# Editing a minibinder against a TfoX domain protein

The target is a TfoX C-terminal domain-containing protein from Corallincola.

Target sequence: MPARKNSQAWDEIAALPNLGTVSAKMLLAAGIASLTELQALGAVRCFLRVEQQLLKPPSLNLLYALEGALVNTHWCTVKREMGGQLILELDAARQALKA

Starting binder: HLTNDEKAFLLLGDAEGLLNLVETYFDKMLPETLNDIFDEAESILNEVERIAKNPEYKKEARDLKKERKAWKKRFDEREAQ

The predicted pose of the binder on its target:
Amino acid sequence: MPARKNSQAWDEIAALPNLGTVSAKMLLAAGIASLTELQALGAVRCFLRVEQQLLKPPSLNLLYALEGALVNTHWCTVKREMGGQLILELDAARQALKA
Amino acid sequence: HLTNDEKAFLLLGDAEGLLNLVETYFDKMLPETLNDIFDEAESILNEVERIAKNPEYKKEARDLKKERKAWKKRFDEREAQ
Repeated sequence: MPARKNSQAWDEIAALPNLGTVSAKMLLAAGIASLTELQALGAVRCFLRVEQQLLKPPSLNLLYALEGALVNTHWCTVKREMGGQLILELDAARQALKA
Repeated sequence: HLTNDEKAFLLLGDAEGLLNLVETYFDKMLPETLNDIFDEAESILNEVERIAKNPEYKKEARDLKKERKAWKKRFDEREAQ
């Protein structure tokens, strides 16, 4: 049997709150394969890495889902309580990349 | 568990919050971030119209769509200069 592809590498991320198979595969394609890496980068940097891989921005729901996975909070709650702050952080990070 | 009208009420608040960000940061925020907000607001408001049974919530969604469209038009005009 040939070695399994990286399909199991995304299992850790897919098991996190708010995340599933689709988002885990997007993160893996962006070079993010573990909770440790997600924690080190944070939600905004992970979102930007996925965006660079896709050549257009993913939904802001991914941003909320990534933060929720990090703080063990449902993405709808993150959107309502932190959504504005996260969007401003995303914009600041984008501006820093352009500077 | 939330009913669909309870979900729609919360979604209307989410869309209002997004459009308030556009109003506050229109001149400071990058175009790609404004576009993310415009797309998310449209998606939310479409969902409200799809799930809401309360006609007042459907009307509010249409009113917010008009507000989004007006900001999007101002944005497009700015970017065309």

All structures and binding changes here are a model's predictions, not measurements.

## 1. What does Y25I/E40T do to the starting binder?

Y25, in the binder's first helix, rests against target L88, while E40, in its second, meets target L60. The result is a large predicted loss, and the model cannot place the binder reliably. Both replacements are shorter and branch near the backbone, which may cost reach and helix stability.

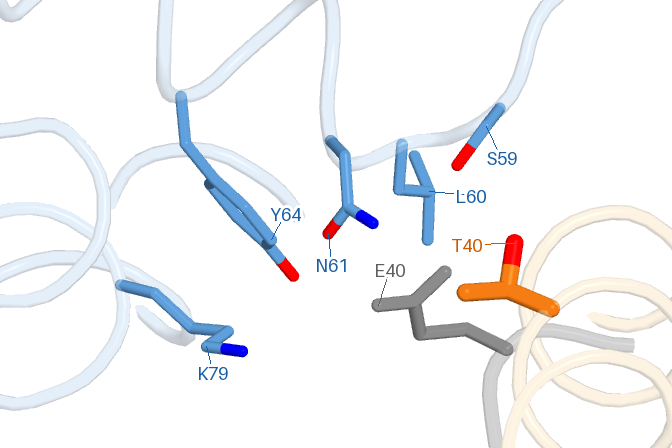
E40T is shown with the old side chain gray, the new one orange, and target residues including L60 and Y64 blue. These views use one predicted model apiece and draw its polar contacts as dashes; the text counts only contacts that most of the models share.

## 2. How does T33R/I37S fare?

In the binder's second helix, T33 hydrogen-bonds to target D91 and R94, and I37 touches target I87. Predicted affinity decreases sharply, leaving no dependable pose. Arginine may crowd and repel target R94, while serine probably gives up hydrophobic packing.

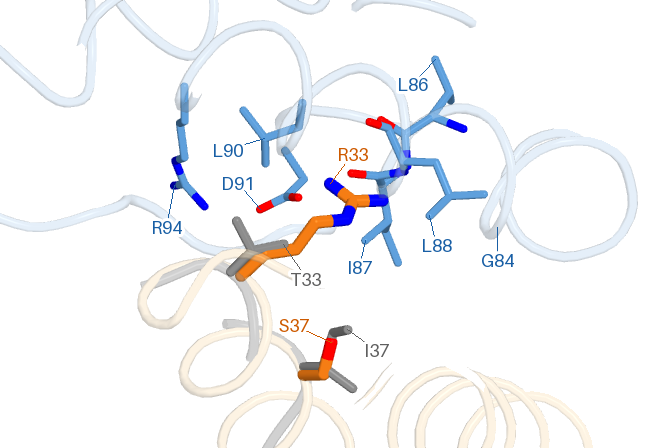
T33R/I37S is overlaid on the earlier pose, near target I87, D91 and R94.

## 3. What happens with L30R/E40R?

The binder's loop residue L30 lies against target D91, R94, Q95 and K98, its backbone hydrogen-bonded to D91. Binder E40 touches target L60. By the model, this variant is far less likely to bind. Its placement is uncertain, but added positive charge plausibly clashes with a surface rich in arginine and lysine.

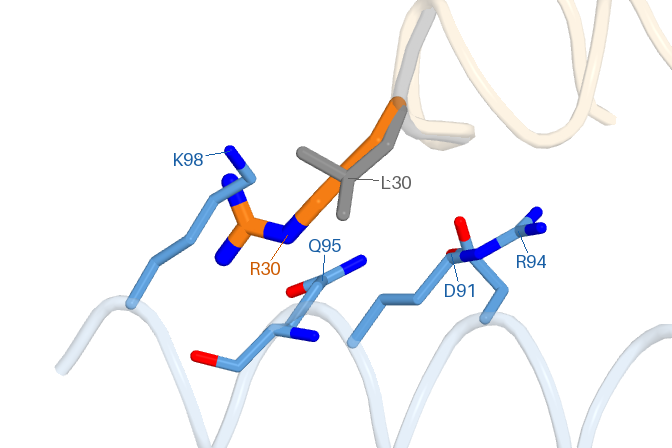
L30R is overlaid on the earlier pose, beside target D91, R94, Q95 and K98.

## 4. What comes of M29L/I44A/E47N?

Binder M29, in the loop, contacts target D91. In the second helix, I44 only grazes target K79, and E47 has no steady partner. The edits bring a predicted gain, and this variant becomes the current lead.

Binder L29 still meets target D91, while A44 and N47 make no lasting contact. These contacts do not explain the gain.

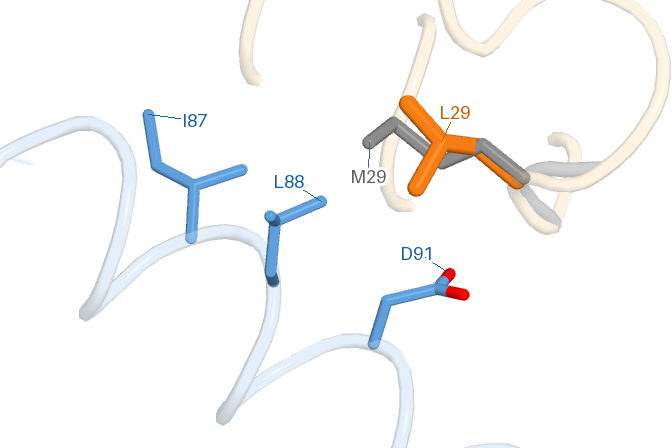
M29L is shown with target I87, L88 and D91.

## 5. Does N20D/E32A change predicted binding?

Binder N20, in the first helix, has no steady target contact. E32, early in the second, touches target R94 and forms a salt bridge with target K98. Predicted affinity increases, so both edits join the current lead.

Binder A32 keeps the R94 contact without the bridge, D20 remains unpartnered, and D14 gains packing against target R80. The bridge seems dispensable, and alanine may stabilize the helix, though neither edit is tested alone.

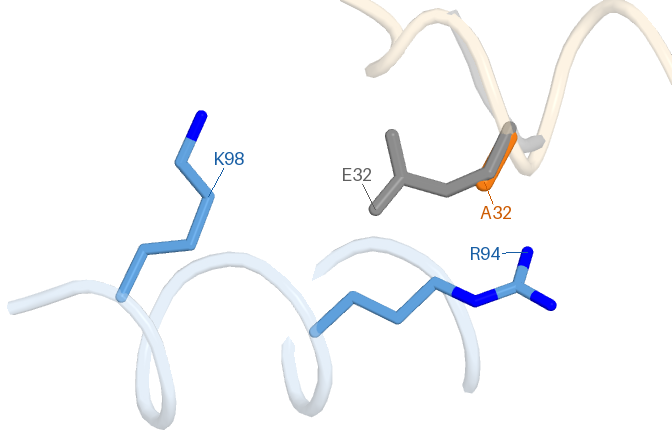
E32A is shown with target R94 and K98.

## 6. Where does K28Y/A32G/T33E lead?

The backbone of binder loop residue K28 hydrogen-bonds to target Q95. Binder A32 touches target R94, and T33 bonds to target D91 and R94. The combination is predicted to be strongly deleterious, with no reliable complex. Glycine may loosen the helix, and glutamate could repel target D91.

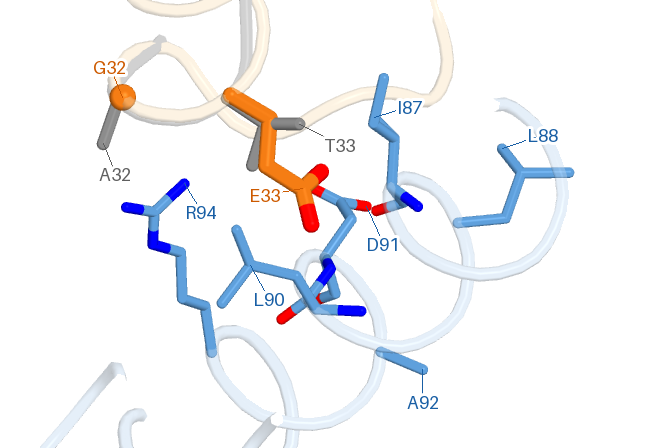
A32G/T33E is overlaid on the earlier pose, near target D91 and R94.

## 7. What about L29R/L30I/E40L?

Binder L29 and L30 both touch target D91, with L30 also reaching target R94, Q95 and K98. In the current lead, E40 touches target L60 and hydrogen-bonds to target Y64. A large predicted loss follows, and the pose becomes uncertain. Leucine cannot make that side-chain hydrogen bond, and the other edits may distort the loop.

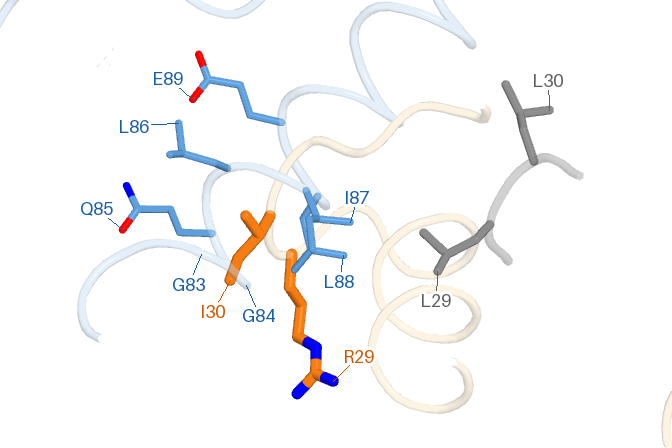
L29R/L30I is overlaid on the earlier pose, near target G84, I87 and L88.

## 8. How does G17N/Y25F/D36S compare?

Binder G17, in the first helix, has no steady partner, and Y25 meets target L88. Binder D36, in the second, touches target L60 and forms a salt bridge with target R94. The edits are predicted to be neutral and are not kept.

Binder N17 stays unengaged, while F25 and S36 preserve the packing. Serine loses the bridge but also removes a negative charge near target E51, so the effects may cancel.

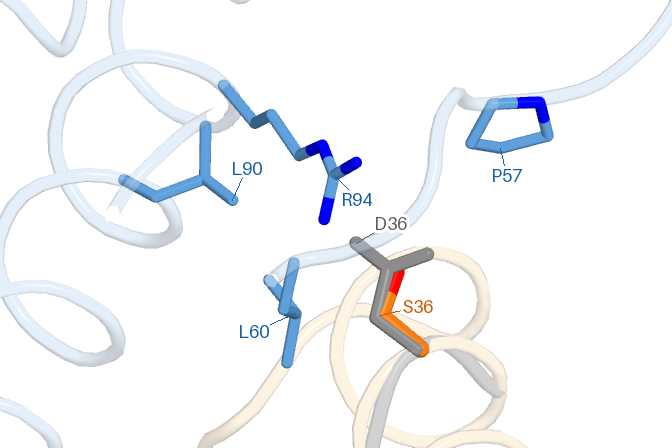
D36S is shown with target P57, L60, L90 and R94.

## 9. What follows from L21M/Y25N/E40K?

On the binder's first helix, L21 and Y25 cover target I87 and L88, while binder E40 meets target L60 and Y64. Predicted affinity falls steeply, and the new contacts cannot be trusted. Asparagine probably covers L88 poorly, and lysine reverses the charge at binder position 40.

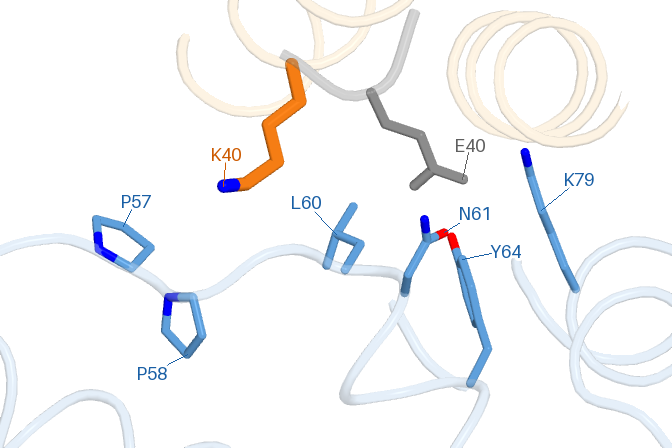
E40K is shown with target L60, Y64 and K79.

## 10. What is the effect of L29V/E40L?

Binder L29 sits against target D91, and E40 against target L60 and Y64. The model finds binding much less likely and settles on no clear arrangement. As in trial 7, losing the hydrogen bond to Y64 is a candidate cause, but both trials also alter binder L29.

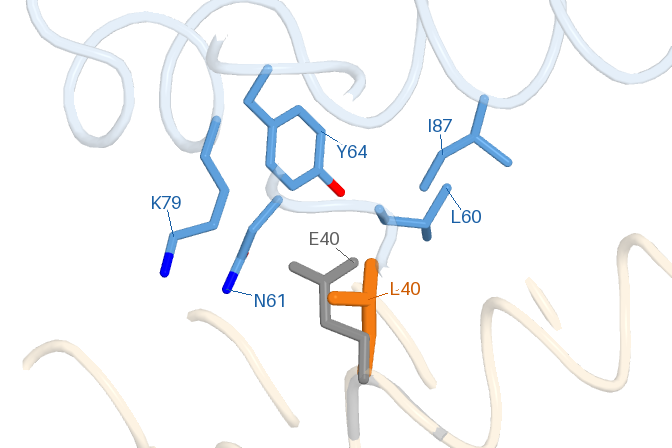
E40L is overlaid on the earlier pose, near target L60, N61 and Y64.

## 11. How does the binder respond to L21F/L30I/D36E?

Binder L21 contacts target I87, L30 lies along the target helix from D91 to K98, and binder D36 pairs with target R94. The predicted loss is large, with no convincing pose. Each edit preserves chemical class, so the trouble may lie in size and shape.

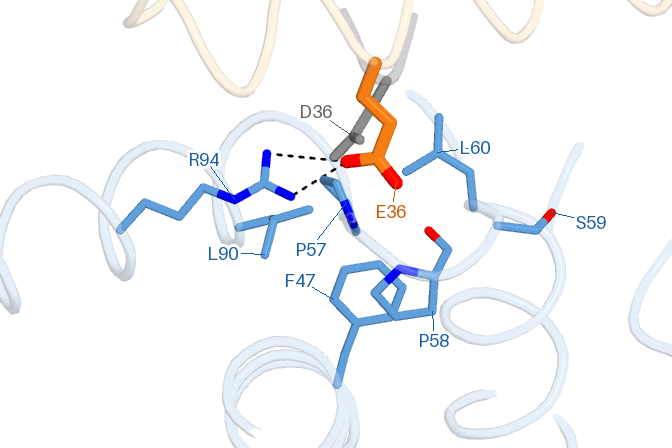
D36E is shown with target P57, L60 and R94.

## 12. Does A44I/E49D make a difference?

Neither A44 nor E49, both in the binder's second helix, steadily contacts the target. Predicted affinity is essentially unchanged, and the current lead stays. The restored I44 again just brushes target K79, suggesting that I44A contributes little to the gain in trial 4.

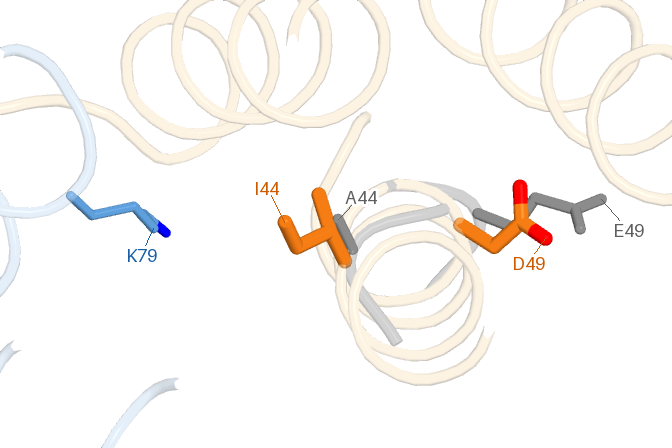
A44I/E49D is shown with target K79.

## 13. What does L21N/T33N bring?

Binder L21 leans on target I87, and T33 hydrogen-bonds to target D91 and R94. The pair is predicted to be highly deleterious, leaving the binder's position unresolved. Polar asparagine likely suits I87 poorly, and at binder position 33 it may not reproduce threonine's bonding geometry.

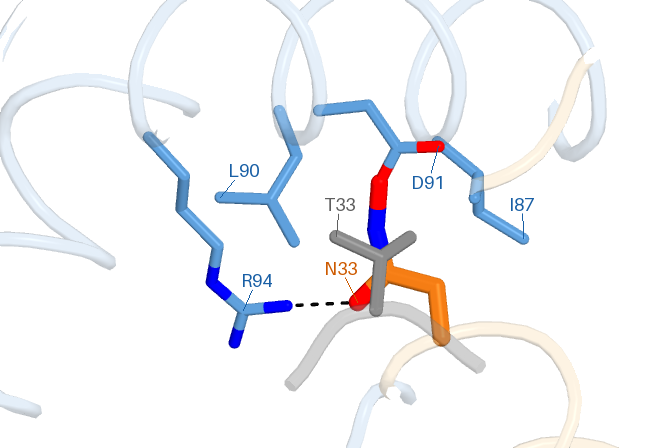
T33N is shown with target I87, L90, D91 and R94.

## 14. How does L30Y/E40K turn out?

Binder L30 nestles among target D91, R94, Q95 and K98, while binder E40 bonds to target Y64. Binding becomes far less likely, by the model, and no trustworthy pose emerges. Tyrosine may be too bulky, though the charge reversal could equally be responsible.

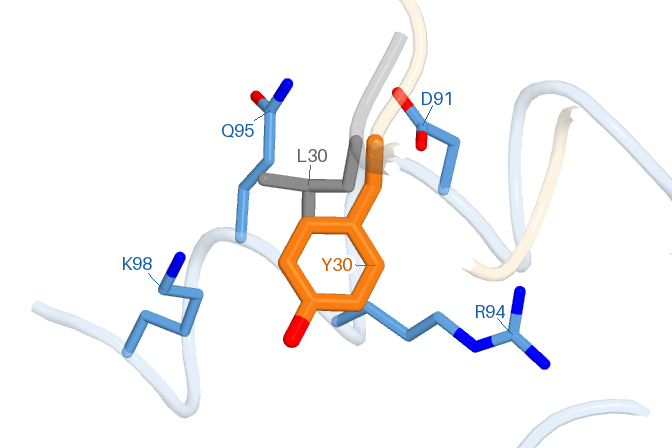
L30Y is shown with target D91, R94, Q95 and K98.

## 15. What changes with L10V/Y25F/A32Q?

Binder L10, in the first helix, touches target R80. Binder Y25 and A32 meet target L88 and R94, respectively. Predicted affinity decreases.

Binder F25 and Q32 keep those contacts, and Q32 adds a hydrogen bond to target E51. However, binder V10 and D14 both lose hold of target R80. Since Y25F is tolerated in trial 8, the shorter valine is a plausible cause.

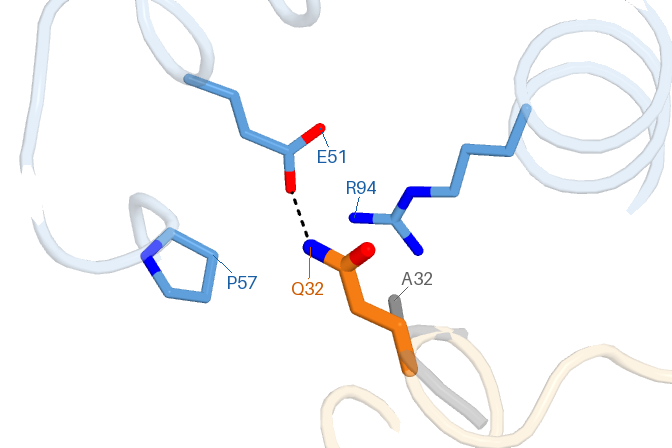
A32Q is shown with target E51, P57 and R94.

## 16. How does D14E/I37V affect the interface?

Binder D14, in the first helix, forms salt bridges with target K79 and R80, and binder I37 touches target I87. The outcome is a predicted loss.

Binder V37 still reaches I87, but E14 holds only K79, and binder L10 also slips off R80. As in trial 15, releasing that target arginine may be the cost.

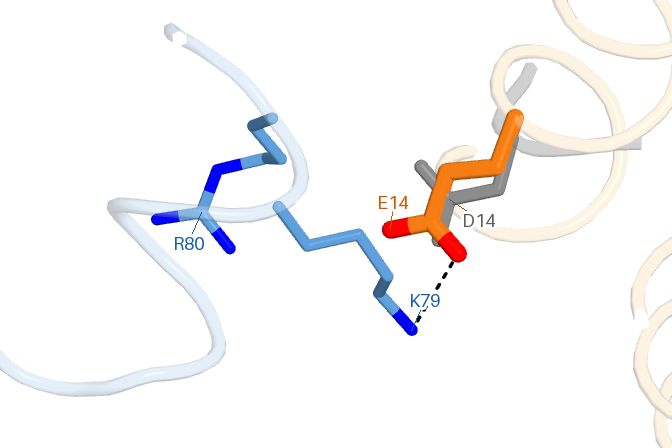
D14E is shown with target K79 and R80.

## 17. What does L29I/L30F do in the loop?

Binder L29 and L30 both press against target D91, and L30 extends to target R94, Q95 and K98. These edits are predicted to be deleterious.

Binder I29 retains its contact. F30 keeps the backbone hydrogen bond and its other neighbors but no longer packs against D91, suggesting that a flat ring fits less well than leucine.

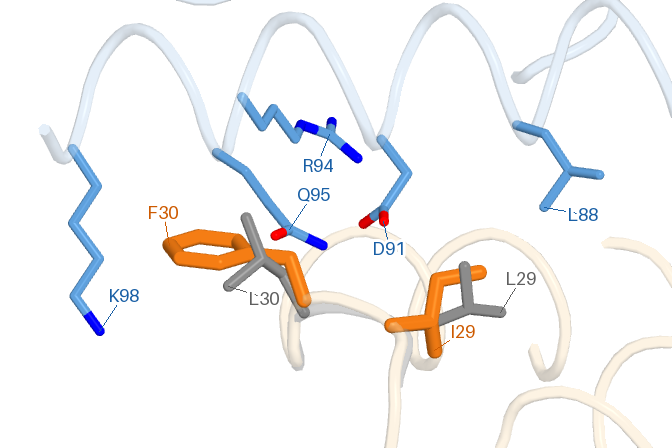
L29I/L30F is shown with target L88, D91, R94, Q95 and K98.

## What does this target want from a binder?

The best design carries N20D/M29L/E32A/I44A/E47N, from trials 4 and 5, and shows a large predicted gain over the start, with a confidently modelled interface.

Final binder: HLTNDEKAFLLLGDAEGLLDLVETYFDKLLPATLNDIFDEAESALNNVERIAKNPEYKKEARDLKKERKAWKKRFDEREAQ

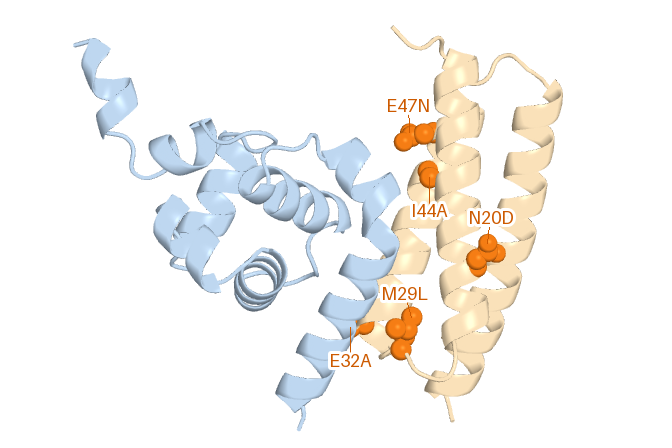
The final complex shows the target in pale blue and the binder in pale orange, with side chains that differ from the start as orange spheres.

Because the edits come in groups, preferences at single positions are inferences. The predictions favor hydrophobic cover for target I87 and L88, supplied by binder L21, I37 and an aromatic ring at position 25. Around target D91, they favor leucines at binder positions 29 and 30 and the small, hydrogen-bonding T33.

They also favor particular acidic side chains: binder D14, alongside L10, at target K79 and R80, and binder E40 at target L60 and Y64. Every variant replacing E40 shows a large predicted loss. The salt bridges from binder positions 32 and 36 appear more expendable, and alanine serves well at 32.

The changes to avoid, by the model, are adding positive charge at the interface, making the hydrophobic contacts polar, reshaping binder L30 or T33, and letting go of target R80.